Interviewer: The surface our nanobody covers is a patch of strands and adjoining loops on an ASCH domain-containing protein from Negativicutes.

The target sequence is: MMSLNFQAPKHEKLLMARKKNCTVRLGDVRKQYPESSIVWITTGKKYDVKKRLYTAFIDKVRVKKFSELTSADLGHQNPEIDTIEGLRLDFEEIYKRRITLDDIVTVIYFSEVL

The starting nanobody is: DVQLVESGGGLVNPGGSLRLSCAASGRTFSIFLYGWFRQAPGKEREFVVAIIDSGRTFDAVSLEGRFTISRDNAKNTVYLQINSLRPEDTAVYYCASVNEVEPMNLKDTGDYDYWGQGTLVTVSS

A model of the two together, with the target as the first chain:
Amino acid sequence: MMSLNFQAPKHEKLLMARKKNCTVRLGDVRKQYPESSIVWITTGKKYDVKKRLYTAFIDKVRVKKFSELTSADLGHQNPEIDTIEGLRLDFEEIYKRRITLDDIVTVIYFSEVL
Amino acid sequence: DVQLVESGGGLVNPGGSLRLSCAASGRTFSIFLYGWFRQAPGKEREFVVAIIDSGRTFDAVSLEGRFTISRDNAKNTVYLQINSLRPEDTAVYYCASVNEVEPMNLKDTGDYDYWGQGTLVTVSS
């Protein structure tokens, strides 16, 4: 079963308000989230039962360097983080490693089905 | 069960246009999504376009917008308009459907519930 899961509680509020329609993931994860797929949008920590919020289309999937993230990417992923540096610091906390501007990320845009 | 029947295929000249039809029968009220696929000789069946019950459409980026899907719910029919036909558009075109909103890959033939028999489009020379 295909799902796009979000672990941080702050993401659930943005998702329910439909203010978050983009996510940035470390690495090249295109195979996990193919364009033109329908997935569950879920929230929950790694070992917890996941909460299904809504179904969404995967509208666009792009692999790029962290430095190539656009202001649209940042705003649609989290309107409260509008700088590459802000997101880079978030990634270092999430992934527990150094994150550089040359790291490869996957930008995933999605929209609610109905 | 749902039955899908394609029609409208034939021989066309390059640069021309063609409209294919897919007539649905049976439990059509449960159809969430219709898709069009095509299969050229020696190739795998590939995704062309899809439409869901709200009217939202999805098309294969590689086809550059030359393929337009539309739907007439009163007639339980979907259409595929093919414009600016090229020899590489020669293929058997298939209609397919999905009954319920479930996680799926729109491009994966294995995720579709029902299929038509196909209609052949041949673009000359």

How do they meet?

Designer: The binder's CDR3 loop makes backbone hydrogen bonds with target Ser36 and Ile38, CDR2 lies against target Phe57, Asp59 and Ser111, and CDR1 touches target Ile38 and Val113. These structures, and every verdict on binding, come from computation rather than measurement. Each round modifies the best binder so far, the reference.

Interviewer: What does methionine 104 to phenylalanine do in CDR3?

Designer: Predicted affinity decreases. Met104 rests against target Ile38 and bonds to its backbone, whereas the variant cannot be placed reliably. The rigid ring may fit poorly in the loop as it stands.

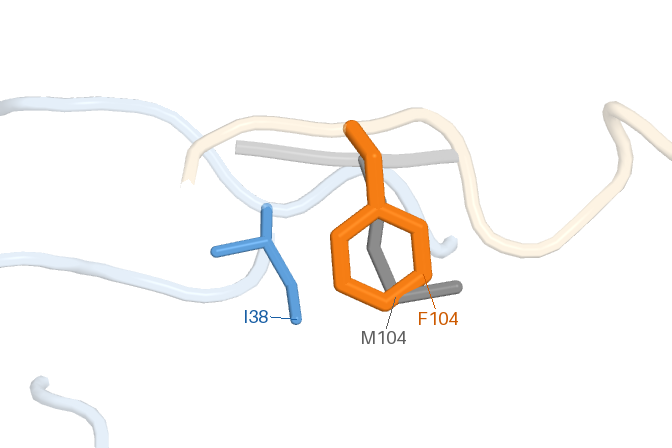
Methionine 104 to phenylalanine beside target Ile38, with the old side chain gray, the new one orange and target residues blue. These views use one predicted model apiece and draw its polar contacts as dashes; the text follows the consensus of the predictions, so the two can differ.

Interviewer: And serine 54 to asparagine, in CDR2?

Designer: It is expected to hurt. Ser54 only grazes target Leu114, which hardly explains why the variant has no dependable binding arrangement.

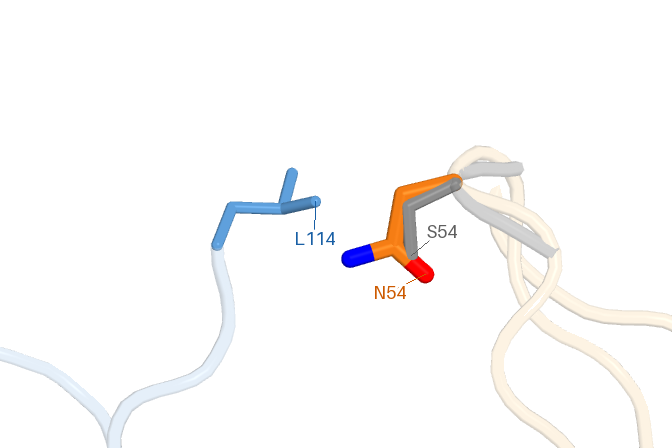
Serine 54 to asparagine, overlaid on the reference pose near target Leu114.

Interviewer: What about glutamate 102 to glycine, in CDR3?

Designer: Predicted affinity increases, making this the reference. Both residues merely brush target Ile38, so the gain may come from added flexibility or the removed charge.

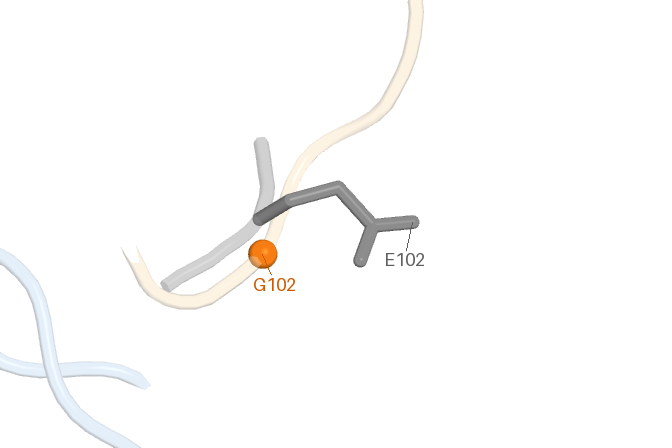
Glutamate 102 to glycine, with no target residue close enough to draw.

Interviewer: How does phenylalanine 58 to tryptophan fare in CDR2?

Designer: It is predicted to be advantageous and is kept. The larger ring still lies against target Phe57. Elsewhere, binder Leu106 loses target Ile38, but binder Asn105 gains packing against target Ser36 and hydrogen bonds to Ser37 and the Glu35 backbone. Some benefit may therefore be indirect.

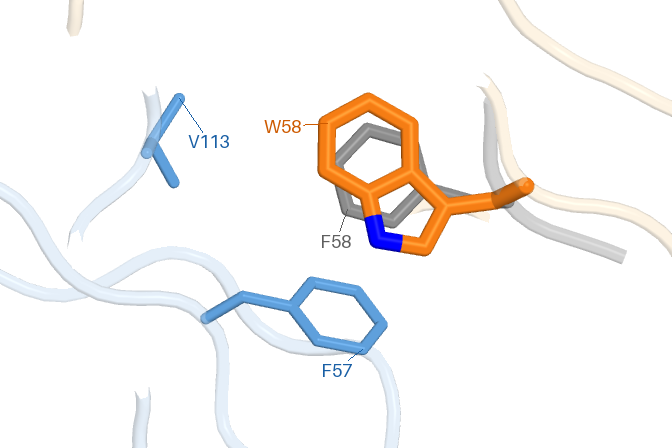
Phenylalanine 58 to tryptophan, with target Phe57 and Val113.

Interviewer: And aspartate 53 to serine, in the same loop?

Designer: Predicted affinity falls. Neither residue holds a steady target contact, but binder Asn105 stops packing against target Ser36, hinting at a shift in how the nanobody sits.

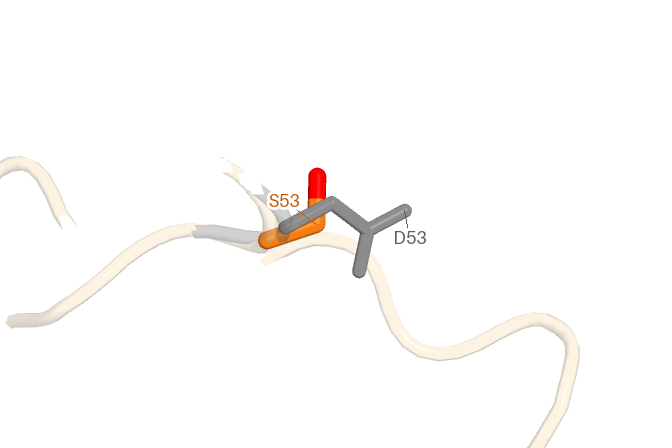
Aspartate 53 to serine, with no target residue within drawing range.

Interviewer: What happens with isoleucine 52 to glutamate?

Designer: That is predicted to be very damaging. Ile52 in CDR2 now packs against target Val113, and the variant finds no convincing placement. A charge is probably costly beside that hydrophobic side chain.

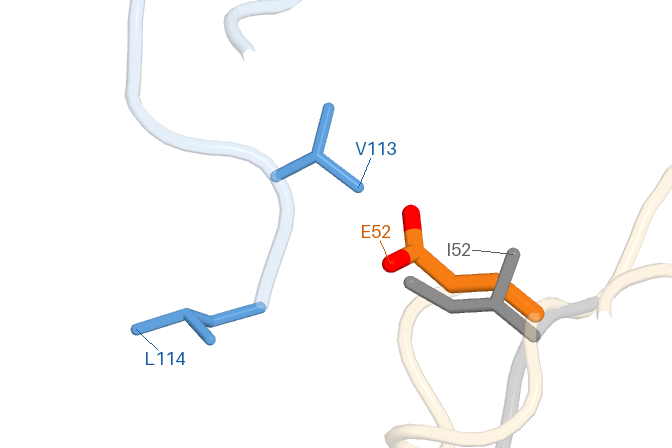
Isoleucine 52 to glutamate, overlaid on the reference pose near target Val113 and Leu114.

Interviewer: Suppose isoleucine 52 to tyrosine comes with asparagine 105 to glutamine.

Designer: Predicted affinity drops sharply, and the pose becomes uncertain. Tyrosine could crowd target Val113, while the longer glutamine in CDR3 could misalign the bonds to target Glu35 and Ser37. This round cannot separate their effects.

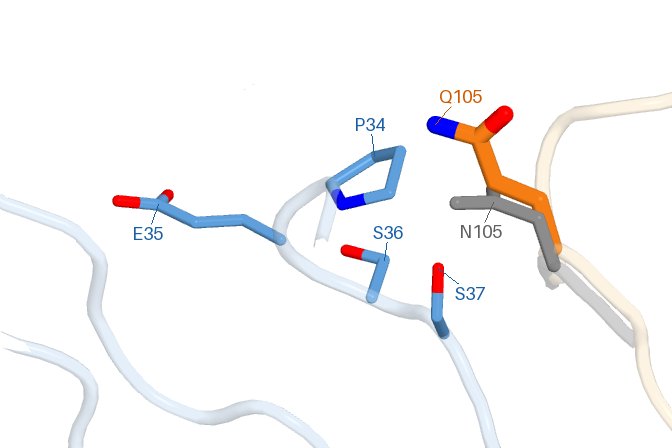
Asparagine 105 to glutamine, overlaid on the reference pose by target Pro34, Glu35, Ser36 and Ser37.

Interviewer: And asparagine 105 to threonine alone?

Designer: It is expected to hurt badly, and no reliable complex emerges. Threonine can hydrogen-bond, but its short, branched side chain probably cannot bridge target Glu35 and Ser37 as the amide does.

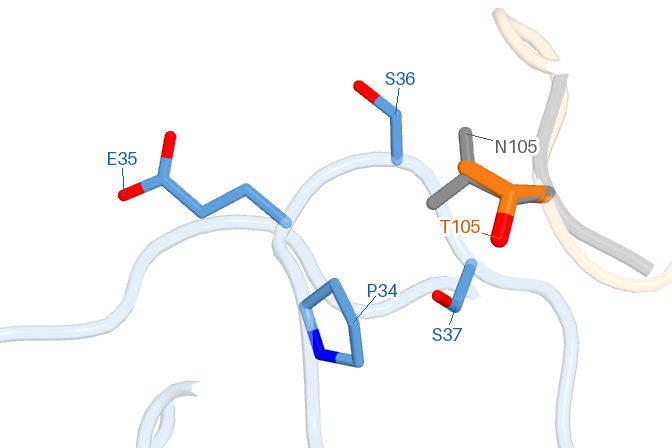
Asparagine 105 to threonine, overlaid on the reference pose along target Pro34 through Ser37.

Interviewer: What comes of valine 101 to leucine, in CDR3?

Designer: This replacement is expected to help and joins the reference. Leucine keeps valine's contact with target Thr55 and also reaches Leu114. That extra hydrophobic reach seems to outweigh binder Phe32 losing target Ile38 and Val113.

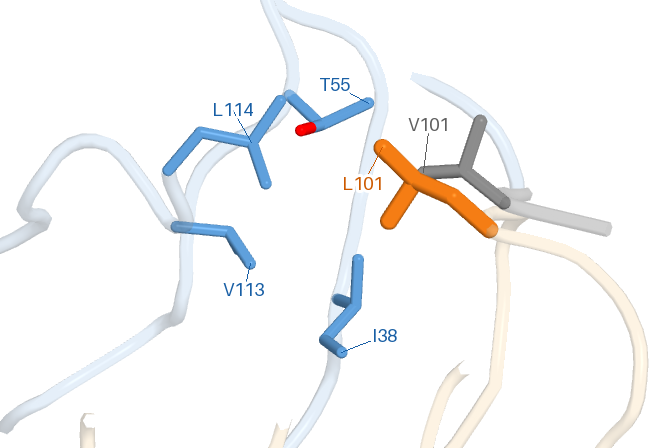
Valine 101 to leucine among target Ile38, Thr55, Val113 and Leu114.

Interviewer: And arginine 56 to isoleucine, in CDR2?

Designer: A large decrease in affinity is predicted. Arg56 forms a salt bridge with target Asp59 and hydrogen bonds to Ser111 and the Glu112 backbone. Isoleucine's side chain can supply none of these, and the variant's placement is unresolved.

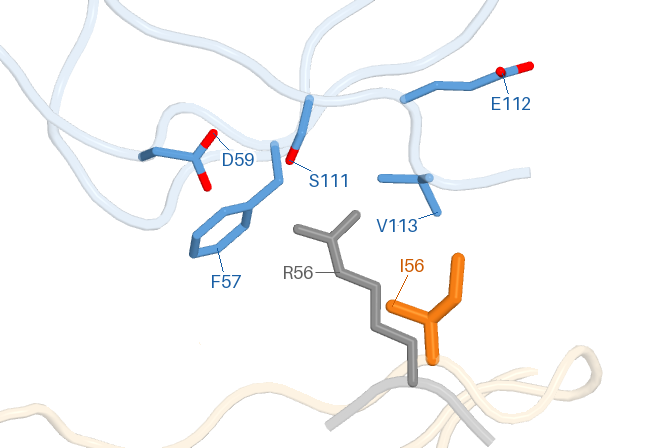
Arginine 56 to isoleucine near target Asp59, Ser111 and Glu112.

Interviewer: How about aspartate 111 to leucine, in CDR3?

Designer: It is predicted to be severely damaging, leaving no trustworthy pose. Binder Asp111 has no stable contact with the target, so contacts do not explain this.

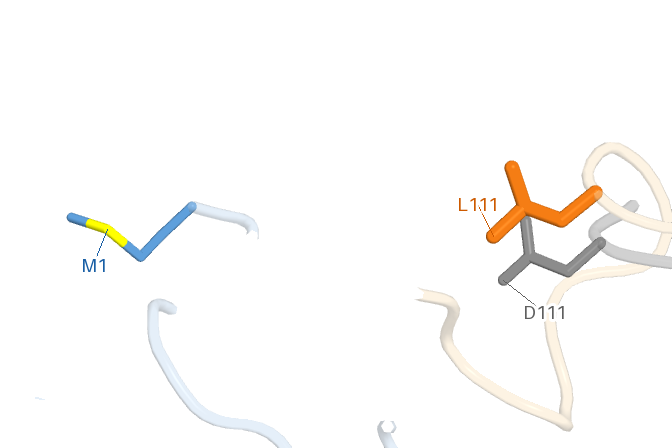
Aspartate 111 to leucine, with target Met1.

Interviewer: What does asparagine 105 to aspartate do?

Designer: Predicted affinity falls steeply, with no dependable placement. Aspartate has nearly the same shape, but is charged and lacks the amide's donor group. That suggests donating a hydrogen bond to the target's Glu35 backbone matters.

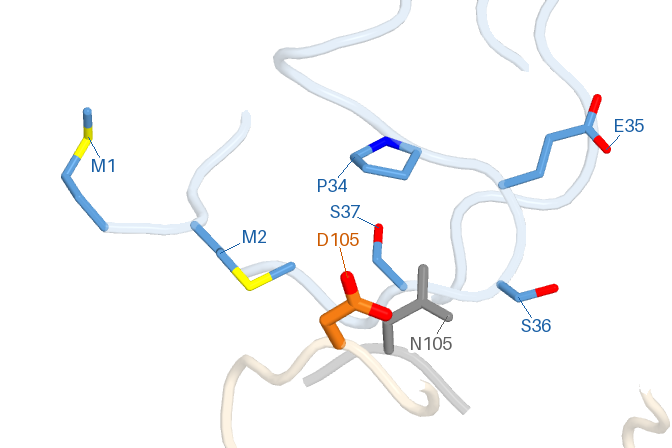
Asparagine 105 to aspartate near target Pro34, Glu35, Ser36 and Ser37.

Interviewer: And serine 54 to asparagine with proline 103 to glycine?

Designer: Together they are expected to hurt. Asn54 gains a hydrogen bond to the target's Val113 backbone, where serine had no steady contact. In CDR3, however, Pro103 packs against target Met2 and Trp40, while glycine only skims Met2 and Ile38. The lost packing may contribute, though neither replacement is isolated here.

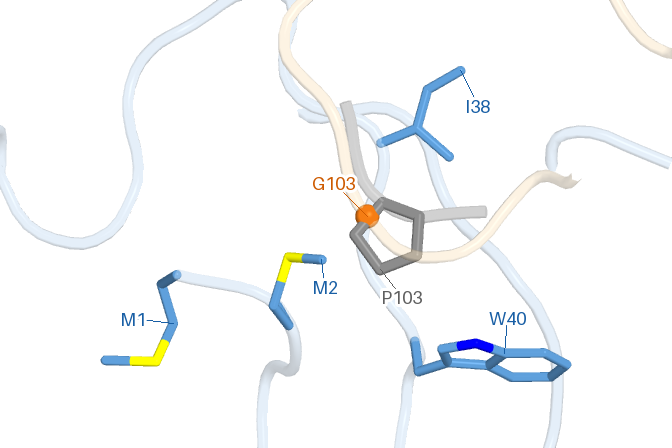
Proline 103 to glycine, with target Met1, Met2, Ile38 and Trp40.

Interviewer: What if proline 103 to glycine accompanies methionine 104 to phenylalanine?

Designer: Predicted affinity increases, and both are carried forward. Gly103 trades proline's packing for a backbone hydrogen bond with target Ile38, while Phe104 retains methionine's bond and packing there. Binder Trp58 gains target Ile38, and binder Leu101 moves from target Thr55 to Trp40. Binder Ile52 loses target Val113, and binder Arg56 loses its salt bridge.

Each replacement appeared in a losing variant earlier. Glycine may let the loop accommodate the ring, although the reference has also changed since phenylalanine was first tried.

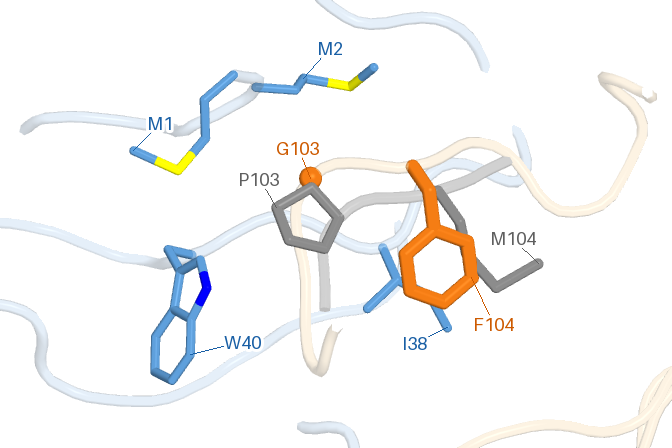
Proline 103 to glycine and methionine 104 to phenylalanine, with target Met1, Met2, Ile38 and Trp40.

Interviewer: How does aspartate 53 to serine fare on this reference?

Designer: It is expected to hurt greatly. Again neither residue steadily touches the target, so the cause is unclear; aspartate may support the shape of CDR2.

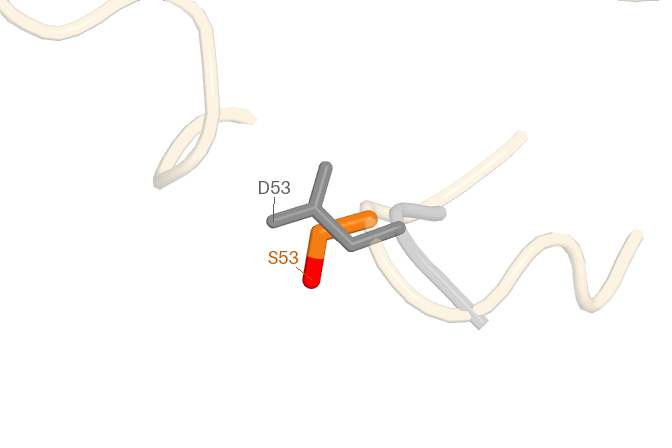
Aspartate 53 to serine, with no target residue near enough to show.

Interviewer: And glutamate 100 to lysine, in CDR3?

Designer: It is predicted to be tolerated, with little change, so the reference stays. Neither side chain engages the target consistently, which may be why reversing the charge matters so little.

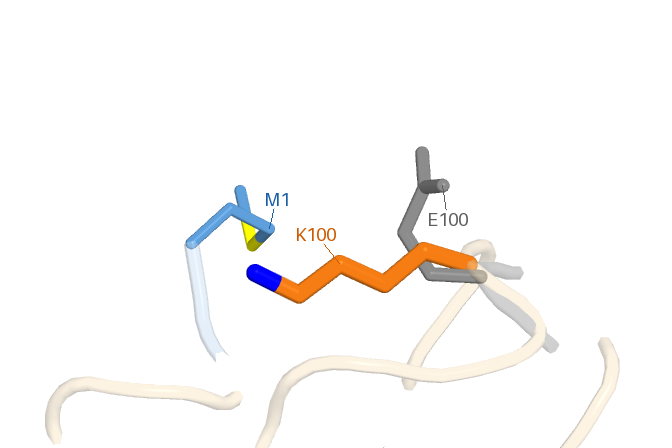
Glutamate 100 to lysine, with target Met1.

Interviewer: What about arginine 56 to asparagine?

Designer: Predicted affinity plunges, and the pose is uncertain. Even without its salt bridge, Arg56 bonds to the target's Glu112 backbone. Asparagine is polar but probably too short to reach.

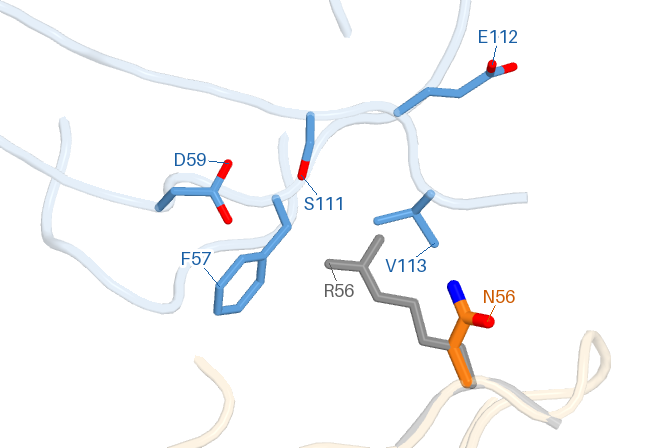
Arginine 56 to asparagine, overlaid on the reference pose near target Asp59, Ser111 and Glu112.

Interviewer: And serine 54 to asparagine with leucine 106 to isoleucine?

Designer: Predicted affinity is about the same, and the pair is not kept. Asn54 grazes target Val113 as well as Leu114. In CDR3, Ile106 preserves the backbone bond to target Ser36 and contact with Phe57, adding packing against Ser36 and Ile38. The replacements could be neutral or could cancel out.

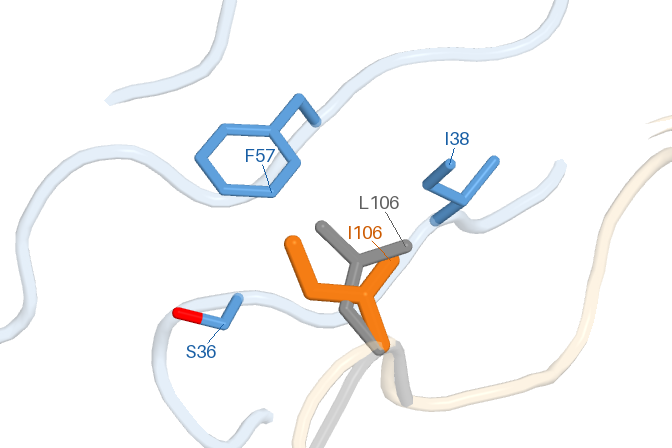
Leucine 106 to isoleucine, with target Ser36, Ile38 and Phe57.

Interviewer: Which design is best overall?

Designer: The one combining glutamate 102 to glycine, phenylalanine 58 to tryptophan, valine 101 to leucine, proline 103 to glycine and methionine 104 to phenylalanine. Its predicted affinity is far above the starting nanobody's, with moderate confidence in the modelled interface.

Its sequence is: DVQLVESGGGLVNPGGSLRLSCAASGRTFSIFLYGWFRQAPGKEREFVVAIIDSGRTWDAVSLEGRFTISRDNAKNTVYLQINSLRPEDTAVYYCASVNELGGFNLKDTGDYDYWGQGTLVTVSS

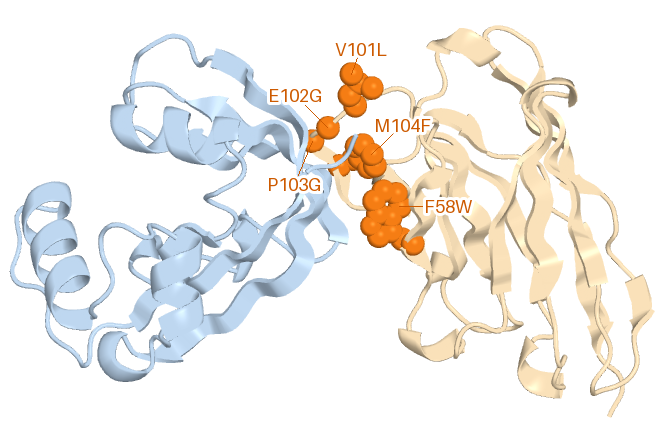
The final complex, with the target pale blue, the binder pale orange and side chains that differ from the start as orange spheres.

Interviewer: What does this target want from a binder?

Designer: The predictions favor a CDR3 whose backbone pairs with target Ser36 and Ile38, with glycine at binder position 102 and Gly103 together with Phe104. Hydrophobic binder side chains surround that pairing: Trp58 over target Ile38, Phe57 and Val113, Leu101 against target Trp40, and Leu106 against target Phe57.

They also favor two precise polar groups on the binder: the Asn105 amide for target Glu35 and Ser37, and the long Arg56 for the target's Glu112 backbone. They argue against replacing either, putting glutamate at binder position 52, or assuming that binder Asp53 and Asp111 are dispensable because they lack steady target contacts.